Sequence variants of a minibinder against an Smr domain-containing protein

The target was an Smr domain-containing protein from Lentisphaerota, or possibly one domain of it: MSSKKNKKVMYHYDMELDLHGCNAEDAIVLLDRTILANENSSIMVIHGKGSGILRRAVRDFLKGNRFVRDVHYGEDINIIGADGITVVYTL

The starting minibinder had this sequence: MIDRERYLDIFVRAARKIMGKILEEAAKRGPEVAEEVQQALYRYLRISFRAALRILKELEKLQ

Predicted complex (target, then binder):
């Protein structure tokens, strides 16, 4: 089925993963599983701003993940809550 | 009743822990060895995780 586009920034993503409120360890495991389960996909990861701990953990993990083709940080795209999201493109 | 989410969570946590230990050993042999080992470990992780996921989904159909 076709993916849902963000009307404001025209970003294409296939699914959302809401990690807000999770501790960093549990969030990374869930992110890892989601990437492993969904090849050639785009995932909008919602981690929030908070203290920045979860955001940094997510973004650091993505840098080292061999199944990640590309990452777009929310603040680099024009969407509401930009600092609280990261878009991940999987291999 | 199969708890797929719990089993996959356990799988990833255990796999990453073991991979970390193996990567520590590989790093002792230099960055090129560490890179090669990491690529292999990630490929095995992907294959085995997806196999586990597939098997658990098939078992759910038999409930």
């Amino acid at each position: 089925m076709s993916s849902k586009k963000n009307k404001k920034v025209m970003y294409h993503y296939d699914m959302e993963l809401d990690l807000h409120g999770c501790n960093a360890e549990d969030a990374i495991v869930l992110l890892d599983r989601t990437i492993l389960a969904n090849e050639n996909s785009s995932i909008m990861v919602i981690h929030g701003k908070g203290s920045g701990i979860l955001r940094r953990a997510v973004r650091d993990f993505l840098k080292g993940n061999r199944f990640v083709r590309d990452v777009h940080y929310g603040e680099d795209i024009n969407i509401i809550g930009a600092d609280g999201i990261t878009v991940v493109y999987t291999l | 009743m199969i708890d797929r989410e719990r089993y996959l969570d356990i799988f990833v946590r255990a796999a990453r822990k073991i991979m970390g230990k193996i990567l520590e050993e590989a790093a002792k042999r230099g960055p090129e060895v560490a890179e090669e080992v990491q690529q292999a470990l990630y490929r095995y992780l992907r294959i085995s995780f997806r196999a586990a996921l597939r098997i658990l989904k098939e078992l759910e159909k038999l409930q």

All structures and effects described here were predicted by computer, and none was checked by experiment.

The first mutant changed arginine 43 to glutamate in the binder's second helix, and computed binding went down. Arg43 had only grazed the target's Phe67, yet with Glu43 the binder could not be placed reliably on the target. So slight a contact hardly explained the loss, although reversing the charge may have mattered. The starting design remained the current lead.

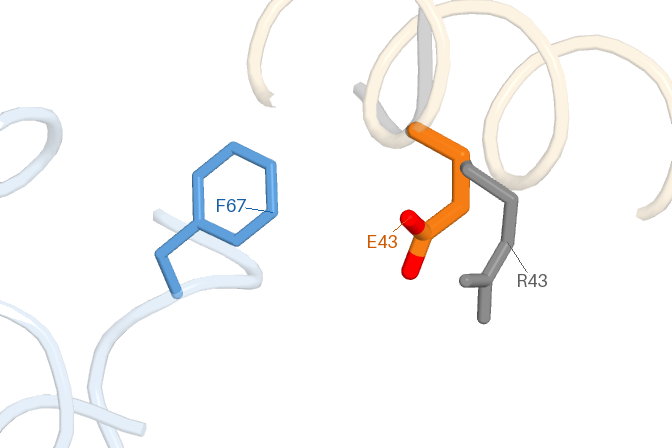
Arginine 43 to glutamate, with the old side chain in gray, the new one in orange and the target's Phe67 in blue. In every panel, a dashed line is a polar contact in that particular model; only those that persist from model to model count as bonds in the text.

In the binder's first helix, mutating valine 12 to isoleucine gave what was expected to be a weaker binder. Val12 had nestled against Val29, Asp32 and Arg33 of the target, whereas the mutant had no dependable binding position. Isoleucine is just one carbon larger, which suggested that this spot had little room to spare.

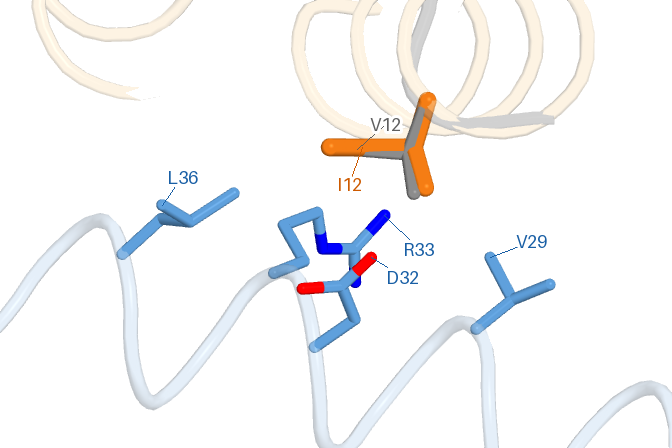
Valine 12 to isoleucine, shown with target residues Val29, Asp32, Arg33 and Leu36.

Changing tyrosine 42 to aspartate in the second helix sent computed binding sharply up. Asp42 lay against the target's Arg66 and Phe67, as the tyrosine had. Elsewhere, the binder's Val12 lost touch with target Val29, and its Gln38 gave up a hydrogen bond to target Arg66. A small, negative side chain plausibly suited the positive Arg66 better than a bulky ring did, though no salt bridge appeared between them. This mutant became the current lead.

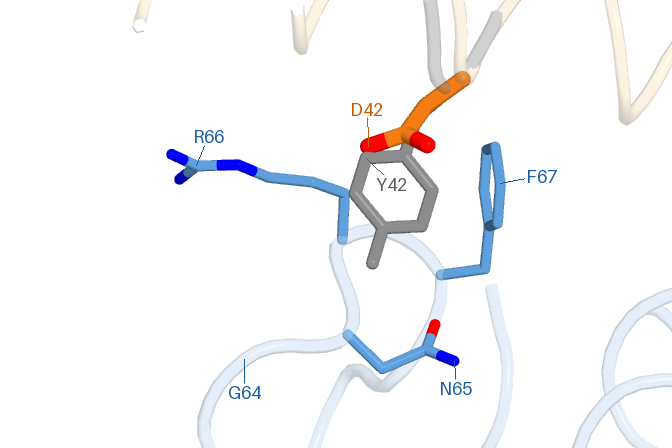
Tyrosine 42 to aspartate beside the target's Gly64, Asn65, Arg66 and Phe67.

With Asp42 carried forward, valine 12 to serine was tried, and computed binding fell steeply. In the current lead, Val12 rested on the target's Asp32 and Arg33, but serine left the arrangement of the complex uncertain. Being smaller and polar, serine probably could not supply the close packing of valine's methyl groups. Together with the isoleucine result, this pointed to a site sensitive to size and shape.

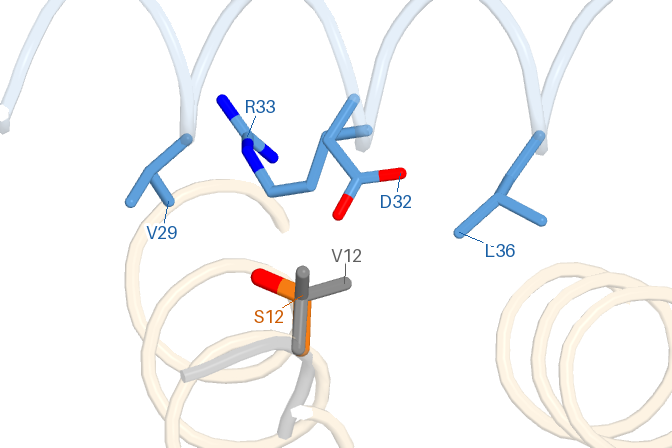
Valine 12 to serine, overlaid on the earlier design's pose, with target residues Val29, Asp32, Arg33 and Leu36.

The mutant carrying leucine 45 to lysine, in the second helix, was expected to be a much weaker binder. Leu45 had made a hydrophobic contact with the target's Leu36, and no trustworthy complex emerged with lysine in its place. Two leucines can shield each other from water, whereas burying a charge against a leucine is costly, which was the likely problem here.

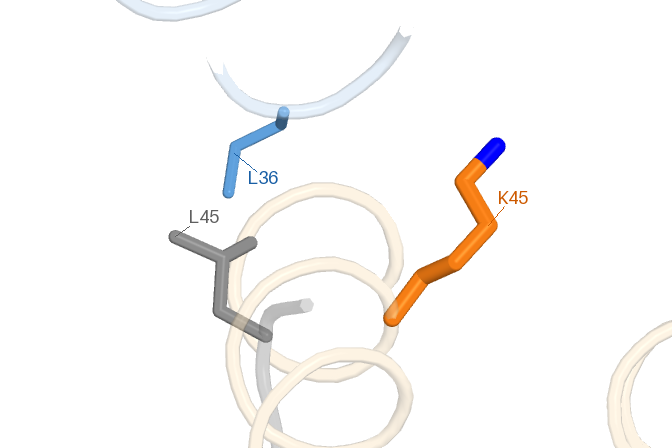
Leucine 45 to lysine next to Leu36 of the target.

Computed binding went down with the mutation of arginine 16 to lysine in the first helix. Lys16 preserved the salt bridge to the target's Asp32, but other contacts shifted. The binder's Val12 traded target Asp32 for Leu36, and its Arg13 let go of target Asp26 and Val29. Meanwhile, the binder's Leu45 reached target Phe67, and its Arg46 formed a hydrogen bond to the backbone of target Ile35. Charge alone seemed insufficient, and arginine's longer reach and broad tip may have held the helix in a better position.

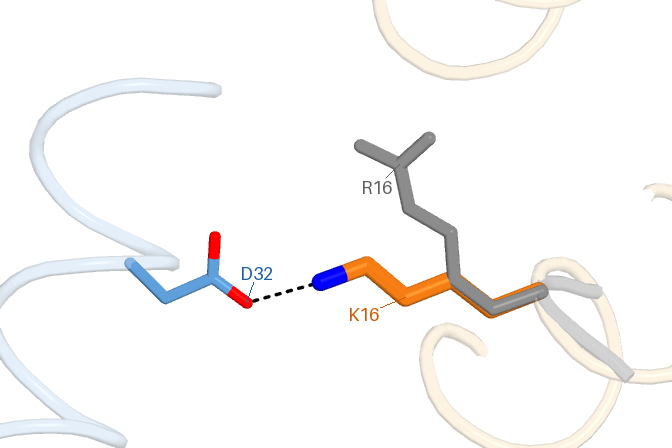
Arginine 16 to lysine with the target's Asp32, the old binder superimposed on the new pose.

At the same position, arginine 16 to proline brought a large drop in computed binding. The mutant had no convincing placement, and proline could not offer the salt bridge that Arg16 made to the target's Asp32. Proline also lacks the backbone hydrogen that bonds one helical turn to the next, so it may have distorted the first helix.

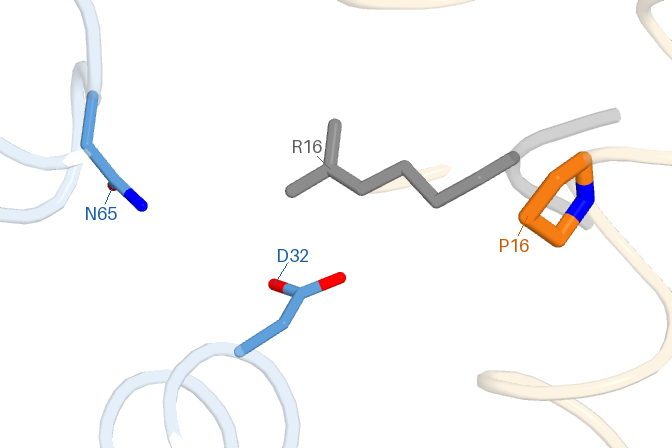
Arginine 16 to proline, drawn with Asp32 and Asn65 of the target.

Mutating glutamine 38 to tyrosine in the second helix produced a design predicted to bind far more weakly. Gln38 only brushed the target's Arg66 in the current lead, and with tyrosine the binding position became uncertain. Losing such a faint contact did not account for the result, but the large ring may have been hard to accommodate.

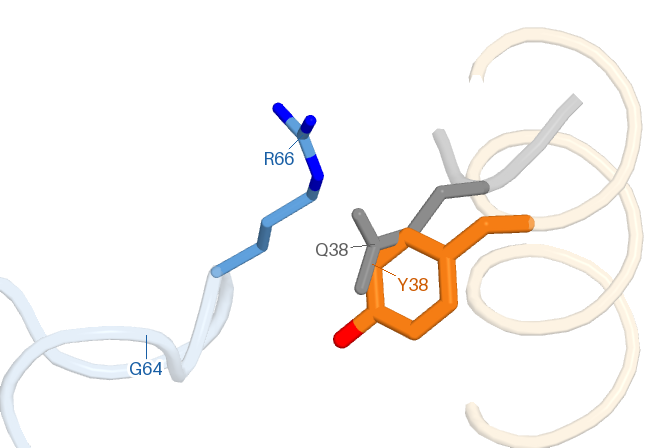
Glutamine 38 to tyrosine near the target's Gly64 and Arg66.

The next mutant changed aspartate 42 to leucine, and its computed binding was far below that of the current lead. Asp42 had sat against the target's Arg66 and Phe67, while the leucine version could not be positioned with confidence. Leucine has a similar branched shape but no charge. Since aspartate had also outperformed tyrosine, negative charge near Arg66 appeared more useful than hydrophobic surface near Phe67.

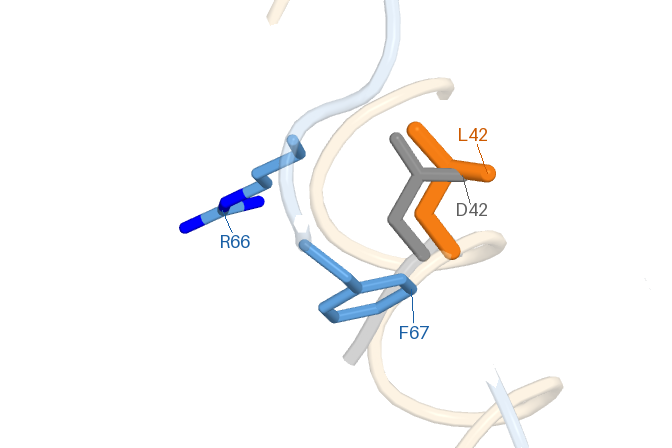
Aspartate 42 to leucine with target residues Arg66 and Phe67.

Changing arginine 13 to lysine in the first helix left computed binding essentially unchanged. Arg13 had formed a salt bridge with the target's Asp26 and leaned on its Val29. Lys13 kept only the Val29 contact, and the binder's Asp9 now touched that valine too. Either the salt bridge contributed little or the new packing made up for it. The current lead kept Arg13.

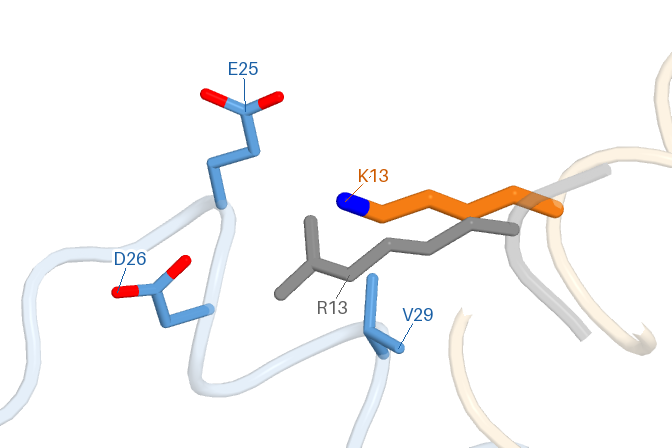
Arginine 13 to lysine alongside the target's Glu25, Asp26 and Val29.

One helical turn away, aspartate 9 to alanine drove computed binding down sharply. Asp9 lay against the target's Arg33 in the current lead and had formed a salt bridge with it in the starting design. The alanine mutant yielded no reliable complex, perhaps because a lone methyl group offered neither the reach nor the negative charge to complement that arginine.

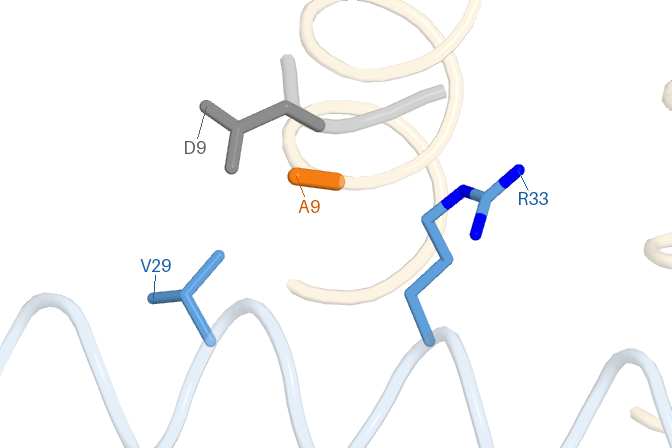
Aspartate 9 to alanine, shown with Val29 and Arg33 of the target.

With phenylalanine 49 to histidine in the second helix, the design was expected to be a far weaker binder. Phe49 had covered a patch formed by the target's Arg33, Leu36 and Ala37, and the mutant lacked a well-defined binding position. Histidine's smaller, more polar ring was presumably a poor match for this largely nonpolar surface.

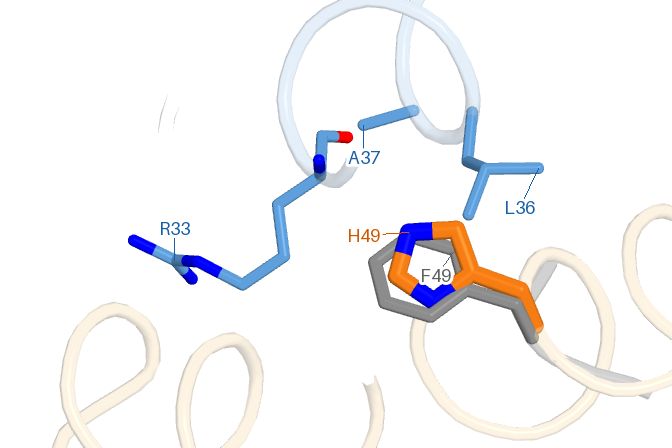
Phenylalanine 49 to histidine, placed on the earlier design's pose, with the target's Arg33, Leu36 and Ala37.

The mutation of glutamate 35 to proline, also in the second helix, raised computed binding. Glu35 had made a salt bridge to the target's Arg66, whereas Pro35 had no consistent contact with the target. Farther along, the binder's Arg46 gained packing against target Leu36. These contacts did not clearly explain the gain. Proline is often tolerated near the start of a helix, and here it may have stiffened or subtly repositioned the backbone. The mutant, carrying Pro35 and Asp42, became the current lead.

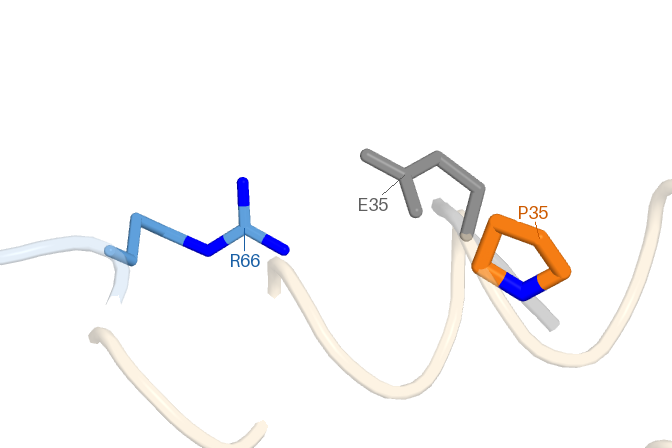
Glutamate 35 to proline and the target's Arg66.

On that background, phenylalanine 49 to tyrosine was expected to give a stronger binder. Tyr49 retained the ring's contacts with the target's Arg33, Leu36 and Ala37 and added a hydrogen bond to Arg33. Unlike histidine, tyrosine supplied a polar group while keeping the full six-membered ring, which probably explained the benefit. Tyr49 joined Pro35 and Asp42 in the current lead.

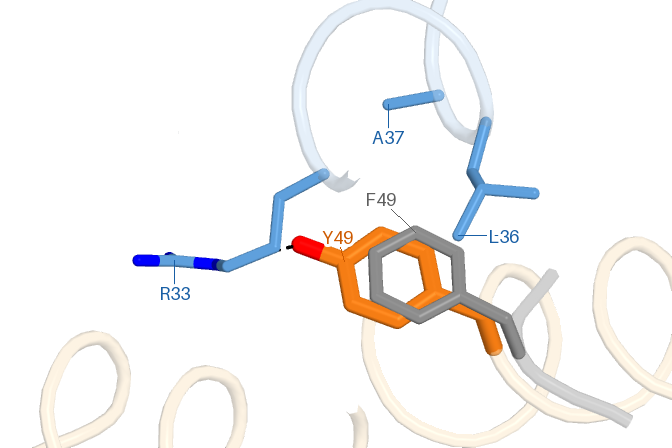
Phenylalanine 49 to tyrosine with target residues Arg33, Leu36 and Ala37.

Valine 12 to isoleucine was then tried in this new setting, and computed binding went down by a wide margin. Val12 had touched the target's Asp32 and Arg33, but Ile12 touched only Arg33. The binder's Leu8 gained contact with target Arg33, and its Gln38 packed against and hydrogen-bonded to target Arg66. However, the binder's Arg46 left target Leu36, while its Arg50 lost both a hydrogen bond to that leucine's backbone and its packing against target Glu39. The extra bulk seemed to have shifted the binder, at a cost the new contacts did not repay.

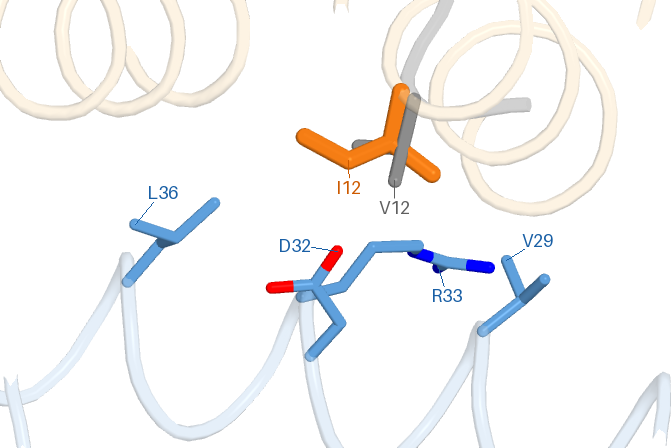
Valine 12 to isoleucine among the target's Val29, Asp32, Arg33 and Leu36.

Mutating tyrosine 49 to glutamate lowered computed binding greatly. Tyr49 had spread across the target's Arg33, Leu36 and Ala37 and hydrogen-bonded to the arginine, while the glutamate mutant could not be placed with any certainty. Glutamate might in principle have paired with Arg33, but charge was apparently no substitute for a broad aromatic face. The current lead kept Tyr49.

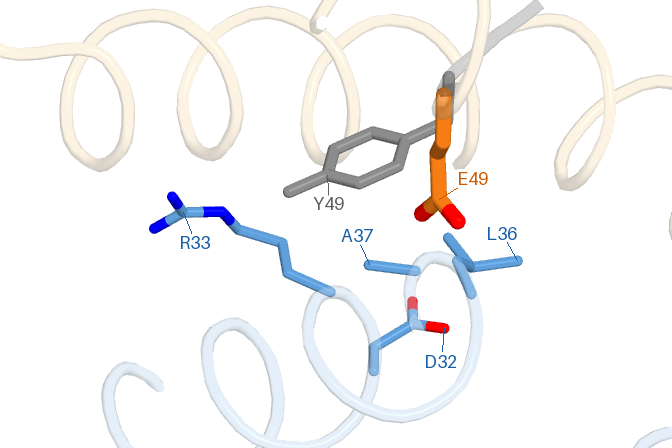
Tyrosine 49 to glutamate, overlaid on the earlier design's pose, with target residues Asp32, Arg33, Leu36 and Ala37.

The best design overall combined glutamate 35 to proline, tyrosine 42 to aspartate and phenylalanine 49 to tyrosine. Its interface was predicted with confidence, and it was expected to be a much stronger binder than the starting design.

Its sequence was: MIDRERYLDIFVRAARKIMGKILEEAAKRGPEVAPEVQQALDRYLRISYRAALRILKELEKLQ

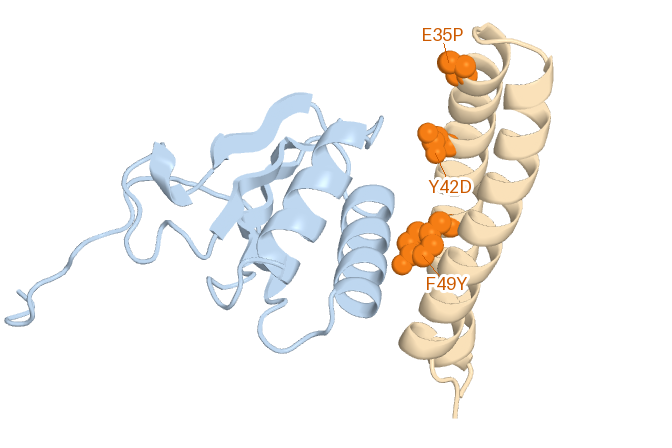
The whole final complex, with the target in pale blue, the binder in pale orange and the side chains that differ from the start as orange spheres.

Against this target, the predictions favored a closely fitted nonpolar center bordered by complementary charges. On the binder's second helix, that meant leucine at 45 against target Leu36, a six-membered aromatic ring at 49, preferably tyrosine, over target Arg33, Leu36 and Ala37, and a small acidic residue at 42 beside target Arg66. Proline was preferred to glutamate at 35. On the first helix, the predictions favored valine at 12, aspartate at 9 and arginine at 16 to pair with target Asp32, while position 13 accepted arginine or lysine. The final interface also included salt bridges from the binder's Glu5 to target Arg33 and from its Arg46 and Arg50 to target Glu39, although no mutant tested them.

The predictions disfavored isoleucine or serine at binder position 12, alanine at 9, lysine or proline at 16, tyrosine at 38, an uncharged bulky residue at 42, glutamate at 43, lysine at 45, and histidine or glutamate at 49.